Mutations in a nanobody modelled against a copper chaperone

A cysteine in the metal-binding loop marks one end of the site studied on a copper chaperone from Microbacterium sp. From there the site runs along a helix and the neighboring strand. All structures and outcomes here were computed, so each verdict reflects a predicted interface score and no measured affinity.

Target sequence: MTVQTYTVEGMTCGHCAAAVSREVGAIPGVVEARVDVSAKTLEIDTTTAVGDDRVGAAVAEAGYTLVGRA

Starting nanobody: QVQLQESGGGLVQAGGSLRLSCAKSGRSLSVIEIGWFRQAPGKEREFVAAIEGSSGSTNYADSVKGRFTILRDKGMNTAYLQMNSLEPEDTAVYYCAADLEDEDVDLFVFFWGQGTQVTVSS

The two are predicted to dock like this:
Amino acid sequence: MTVQTYTVEGMTCGHCAAAVSREVGAIPGVVEARVDVSAKTLEIDTTTAVGDDRVGAAVAEAGYTLVGRA
Amino acid sequence: QVQLQESGGGLVQAGGSLRLSCAKSGRSLSVIEIGWFRQAPGKEREFVAAIEGSSGSTNYADSVKGRFTILRDKGMNTAYLQMNSLEPEDTAVYYCAADLEDEDVDLFVFFWGQGTQVTVSS
Repeated sequence: MTVQTYTVEGMTCGHCAAAVSREVGAIPGVVEARVDVSAKTLEIDTTTAVGDDRVGAAVAEAGYTLVGRA
Repeated sequence: QVQLQESGGGLVQAGGSLRLSCAKSGRSLSVIEIGWFRQAPGKEREFVAAIEGSSGSTNYADSVKGRFTILRDKGMNTAYLQMNSLEPEDTAVYYCAADLEDEDVDLFVFFWGQGTQVTVSS
């Protein structure tokens, strides 16, 4: 189990953050996704490492911007 | 920490029934929604059914409407999937998933269970 942590911009409400966690959680290999709106962080627990570009695409699909690894 | 544990899978003949359970344990987080998904060999994971924590509203994939029923305990610690009139095409690994929130902080969590195998023989 590997943890990957990122900074995400544009999350201004709680329900918007749920969309990020759901989109990222749907990536194959992700077991859990945690979004902290105040900290602007996204953490994922993975069984197989997931590329930063795949995470960024899922965040963009939810309508927000992956800044990078935190 | 939160854990989802599925149970109730197994081998059943076509026309039979199974009830799957998804038990949430660990950290006390509020349940926004609990759902079931399934993945057959060589196919993408697909939505099966979901139930909302606050409203109790249910939603089903067209392929299971009228045959499957999603249920929950009052406290939303356990959700159930009652599967009736099972067909060979229902064979898949069934995953429980939950959308959760921590009311004390702005934390939102999406979490998958480990999966339980359902095999429907003709």

Numbering is sequential along each chain, with no antibody scheme; residues cited from 99 upward are the binder's and the rest are the target's. In the starting model, CDR3 lay along the target strand, with backbone hydrogen bonds pairing Asp106 with Val37, Phe108 with Val35, Phe110 with Ala33, and framework Trp112 with Val31. Asp99 formed a salt bridge with Arg22. Each trial was compared with the parent sequence, the best design up to that point.

Trial 1 made Asp106Gly, removing a side chain that rested on target Val37 and hydrogen-bonded to Ser38. The variant scored level with the parent sequence. Glycine kept the backbone bond to Val37, while the side-chain contacts and Leu107's contact with Asp36 disappeared, suggesting that these added little here.

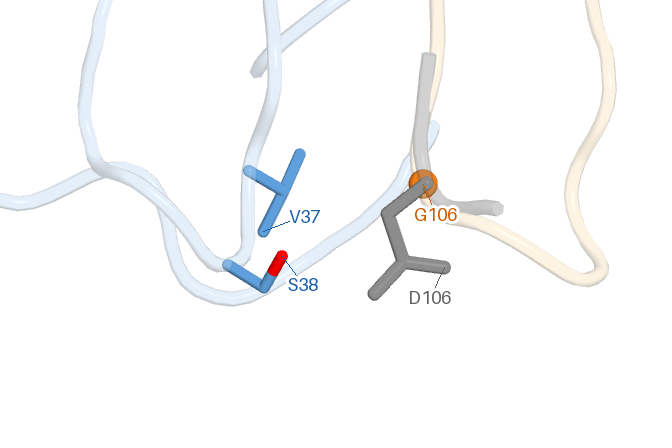
Asp106Gly beside target Val37 and Ser38, with the old side chain in gray, the new one in orange and target residues in blue. Dashes in these pictures mark polar contacts in a single prediction; the text counts only contacts that most of the models share.

Trial 2 combined Leu107His + Phe108Trp. Leu107 had touched target Asp36, and Phe108 had covered Gly14, Ala17, Ala18 and Val37. The pair scored far below the parent sequence. No reliable binding arrangement emerged; tryptophan may have been too bulky against the helix, but histidine could also have been responsible.

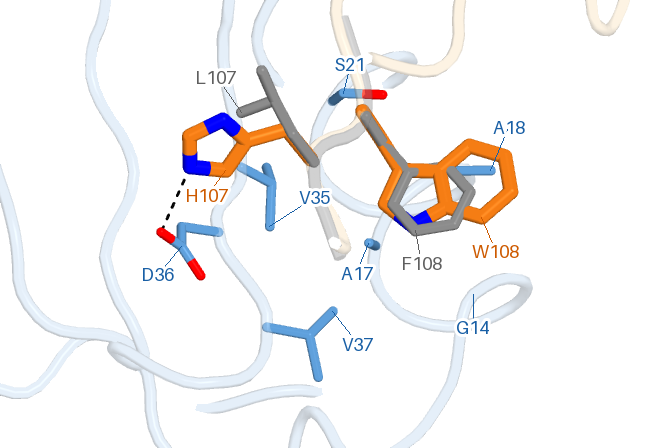
Leu107His + Phe108Trp with target Gly14, Ala17, Ala18, Asp36 and Val37.

Trial 3 tested Phe108Thr, replacing the ring over that same target patch with a small polar group. It was inferior by the score. The model could not place the binder confidently, so the cause in this background remained unclear.

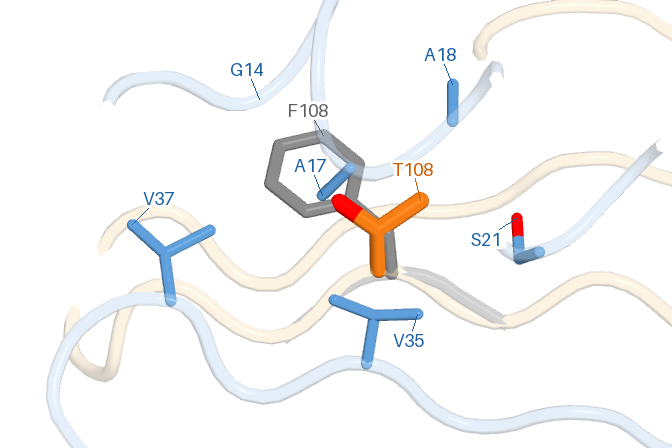
Phe108Thr with target Gly14, Ala17, Ala18 and Val37.

Trial 4 introduced Asp106Met + Phe110Ser. Asp106 had contacted target Val37 and Ser38, while Phe110 lay against Ser21, Arg22 and Gly25. The combination was expected to reduce affinity, and its placement was uncertain. Since position 106 had tolerated glycine, loss of the ring was the likelier cause.

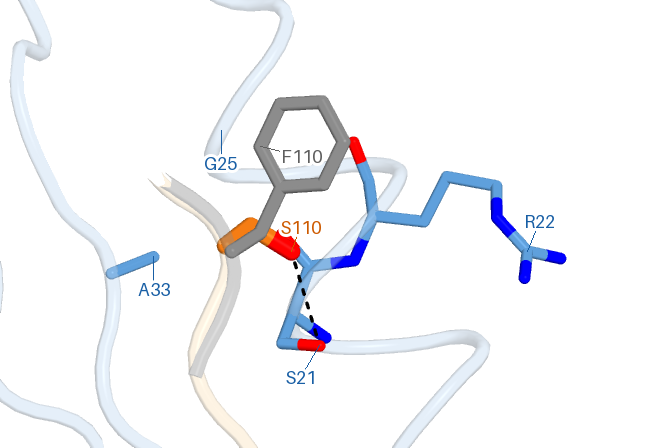
Phe110Ser with target Ser21, Arg22, Gly25 and Ala33.

In trial 5, Phe108Tyr + Val109Leu altered the ring near target Ala17 and Ala18 and the valine touching Glu32 and Arg34. The score was essentially unchanged. Tyrosine lost contact with Ala18 and leucine with Glu32, but the backbone bond to Val35 survived, which perhaps mattered more.

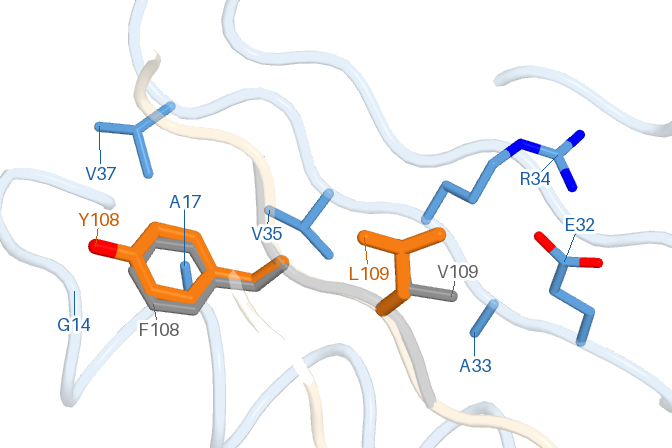
Phe108Tyr + Val109Leu with target Gly14, Ala17, Glu32, Arg34 and Val37.

Trial 6 paired Asp106Gly + Val109Ile, at positions touching target Val37 and Ser38, and Glu32 and Arg34, respectively. This variant scored on a par with the parent sequence. Glycine again retained only its backbone bond, and isoleucine reproduced valine's contacts, as might be expected of two β-branched residues suited to strands.

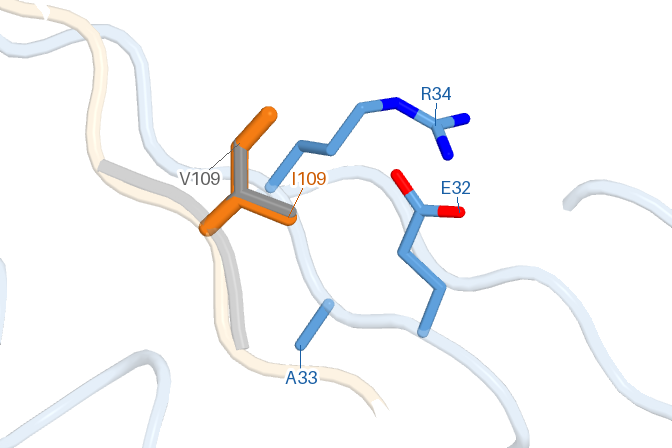
Val109Ile with target Glu32, Ala33 and Arg34.

Trial 7 made Phe111Trp, enlarging a ring that leaned on target Glu32. It scored below the parent sequence. Tryptophan kept that contact and added a hydrogen bond to Glu32, so the contacts did not explain the decline.

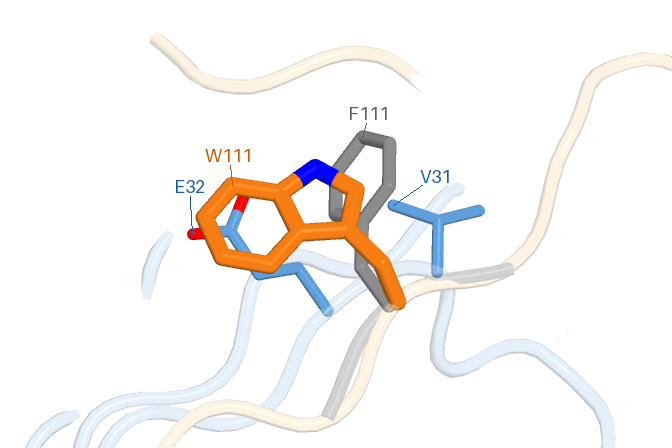
Phe111Trp with target Val31 and Glu32.

Trial 8 applied Val109Thr + Phe110Leu to the valine over target Glu32 and Arg34 and the ring over Ser21, Arg22 and Gly25. The result was far inferior by the score, with no dependable pose. Leucine may have covered the helix less well than a flat ring, although the two mutations were not separated here.

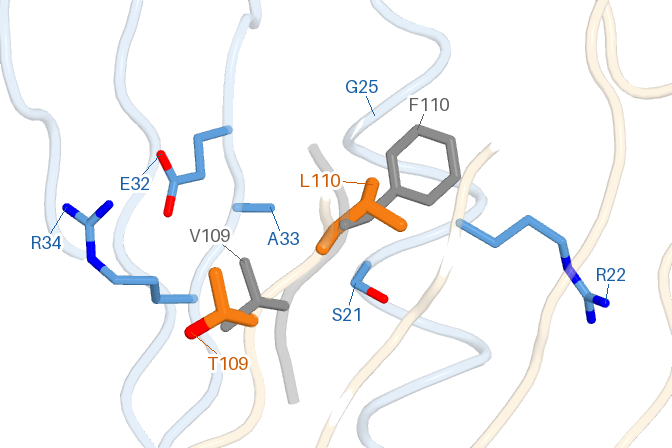
Val109Thr + Phe110Leu with target Ser21, Arg22, Gly25, Glu32 and Arg34.

Trial 9 introduced Glu101Val + Phe111Thr. Glu101 had no consistent target contact, and Phe111 touched Glu32. The pair scored far above the parent sequence and replaced it. Thr111 both contacted and hydrogen-bonded to Glu32, whereas Val101 formed no stable contact. A compact hydroxyl-bearing residue may have suited the carboxylate, and removing a charge may have helped the acidic CDR3, but neither mutation could be credited alone.

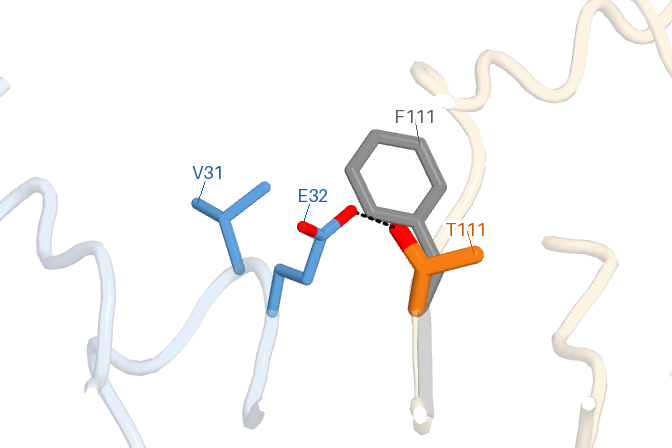
Phe111Thr with target Val31 and Glu32.

Trial 10 tested Val109Ile alone, at the position facing target Glu32 and Arg34. Predicted affinity was about the same. Isoleucine touched the same partners, and its extra carbon apparently added little.

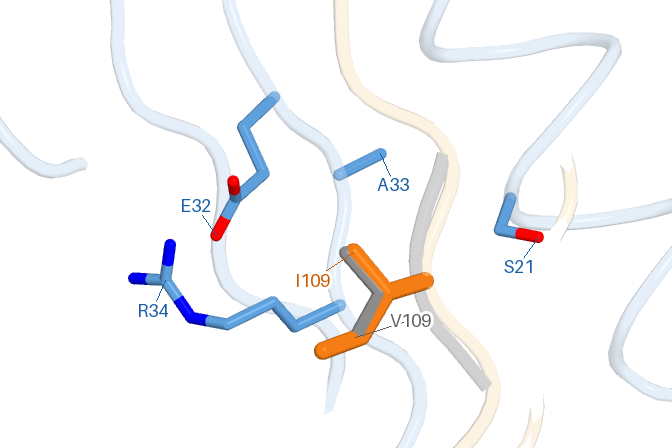
Val109Ile with target Glu32, Ala33 and Arg34.

Trial 11 combined Phe108Leu + Val109Thr, replacing the ring over target Gly14, Ala17, Ala18 and Val37 and the valine over Glu32 and Arg34. The score barely moved. Threonine kept valine's partners, but Leu108 and Asp106 both lost side-chain contact with Val37. Binder Val105 reached Gly14 and His15, while Asp106 approached the like-charged Asp36, so gains and losses may have cancelled.

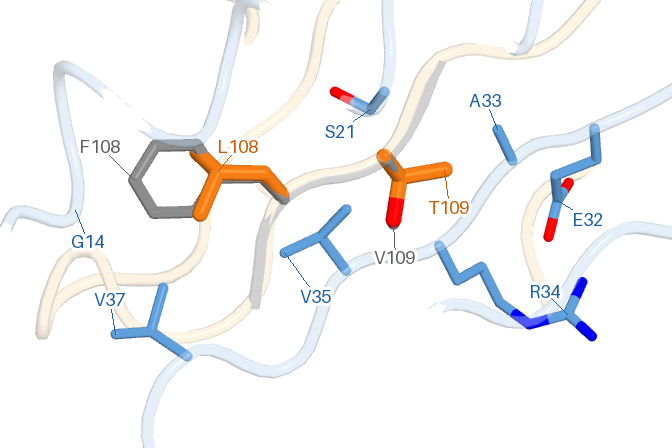
Phe108Leu + Val109Thr with target Gly14, Glu32, Arg34 and Val37.

Trial 12 returned to Phe108Thr, again replacing the ring over target Gly14, Ala17, Ala18 and Val37, now alongside Val101 and Thr111. It was superior by the score and became the parent sequence. Threonine gave up Val37 but kept the helix contacts and hydrogen-bonded to Ser21. Binder Asp106 gained contacts with Cys13 and Gly14, including a hydrogen bond to the Gly14 backbone. The smaller residue probably let the loop settle closer, a benefit that, given trial 3, depended on the surrounding sequence.

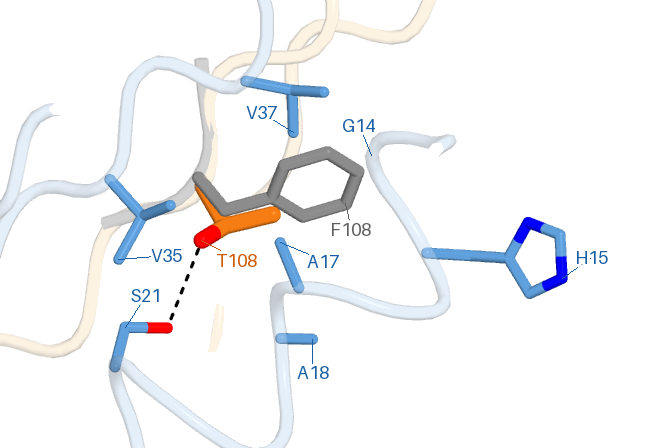
Phe108Thr with target Gly14, Ala17, Ala18, Ser21 and Val37.

Trial 13 made Val105Ser + Thr111Ile. Val105 had only grazed target Asp36, and Thr111 had hydrogen-bonded to Glu32. The variant scored below the parent sequence. Isoleucine touched Glu32 without that bond, and serine had no lasting contact. Asp106 also lost Cys13 and its bond to Gly14, and Thr108 lost Gly14, so either end of the interface could have been responsible.

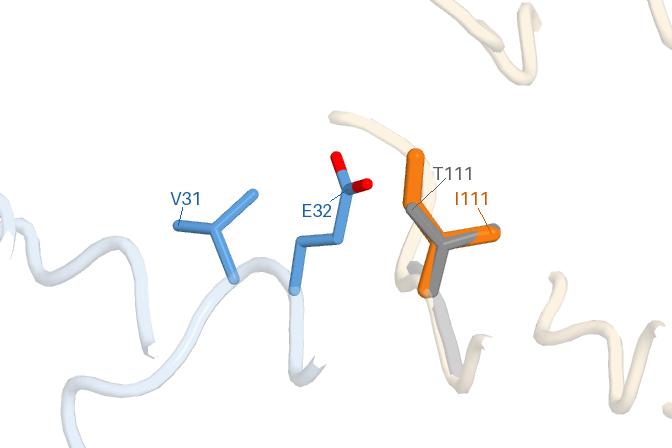
Thr111Ile with target Val31 and Glu32.

Trial 14 tested Val101Ile + Phe110Gly, changing a valine that brushed target Gly14 and the ring against Ser21, Arg22 and Gly25. These mutations were expected to reduce affinity greatly. The binder had no well-defined placement, plausibly because glycine left the helix uncovered and loosened the strand.

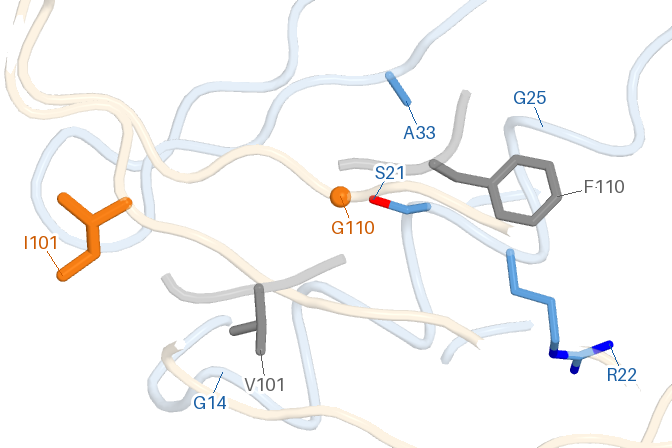
Val101Ile + Phe110Gly with target Gly14, Ser21, Arg22 and Gly25.

Trial 15 isolated Phe110Leu at that same helix surface. It scored far below the parent sequence, again without a trustworthy pose. Hydrophobicity alone thus seemed insufficient. Target Gly25, lacking a side chain, probably leaves a flat surface that suits a ring better than a branched chain.

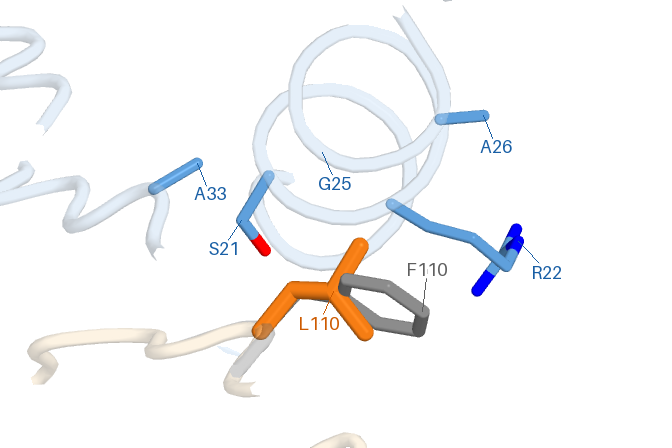
Phe110Leu laid onto the earlier design's pose, with target Ser21, Arg22, Gly25 and Ala33.

Trial 16 introduced Val101Tyr + Val109Ala, replacing valines that skimmed target Gly14 and lay on Glu32 and Arg34, respectively. The pair was markedly inferior by the score. Tyrosine settled on Gly14 and Thr111 gained a bond to the Val31 backbone, but Ala109 lost Glu32 and Asp106 no longer packed against Cys13 or Gly14. Tyrosine may have crowded the loop, or alanine weakened the strand.

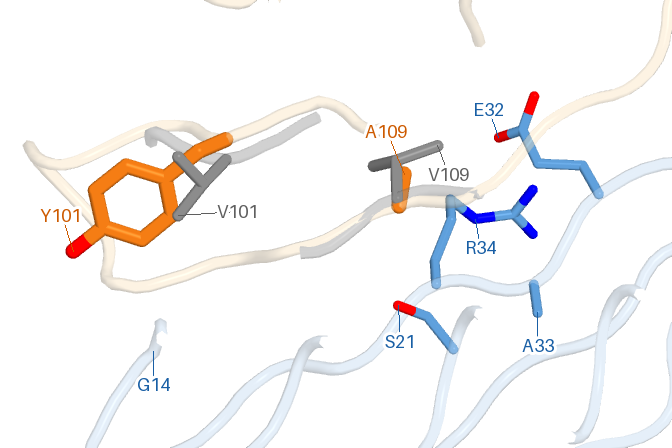
Val101Tyr + Val109Ala with target Gly14, Glu32 and Arg34.

Trial 17 combined Thr108Ala + Val109Ile. Thr108 had touched target Gly14, Ala17 and Ala18 and hydrogen-bonded to Ser21, while Val109 touched Glu32 and Arg34. The pair was expected to enhance affinity and was carried forward. Alanine kept Ala17, Ala18 and the backbone bond to Val35 but lost Gly14 and Ser21; isoleucine kept both partners. Isoleucine's earlier neutrality pointed toward a closer fit by alanine, though this was not tested separately.

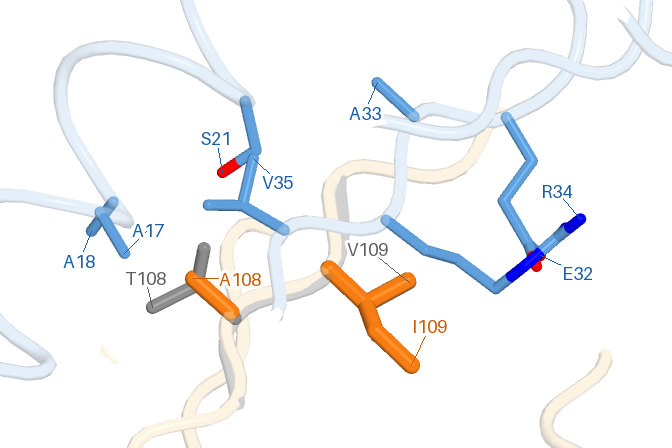
Thr108Ala + Val109Ile with target Ala17, Ala18, Ser21, Glu32 and Arg34.

The best design overall carried Glu101Val + Phe108Ala + Val109Ile + Phe111Thr. It scored far above the starting nanobody, with a confidently predicted interface.

Final sequence: QVQLQESGGGLVQAGGSLRLSCAKSGRSLSVIEIGWFRQAPGKEREFVAAIEGSSGSTNYADSVKGRFTILRDKGMNTAYLQMNSLEPEDTAVYYCAADLVDEDVDLAIFTWGQGTQVTVSS

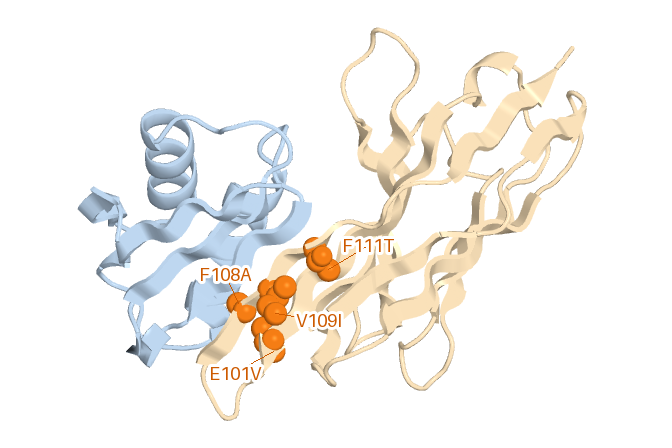
The final complex, with the target in pale blue, the binder in pale orange and side chains differing from the start as orange spheres.

The predictions favored a binder strand paired with target Val31, Ala33, Val35 and Val37 through positions 112, 110, 108 and 106. They most clearly favored phenylalanine at 110, against Ser21, Arg22 and Gly25. With Val101 and Thr111 present, they favored alanine or threonine at 108, facing Ala17 and Ala18, and placed Asp106 against Cys13 and Gly14. Position 109 accepted a medium, branched side chain over Glu32 and Arg34, and the best designs set a compact hydrogen-bond donor at 111 beside Glu32. The predictions argued against leucine or smaller residues at 110 and tryptophan at 111 and, less certainly because they were tested only in pairs, against tryptophan at 108, isoleucine at 111, tyrosine at 101 and alanine at 109.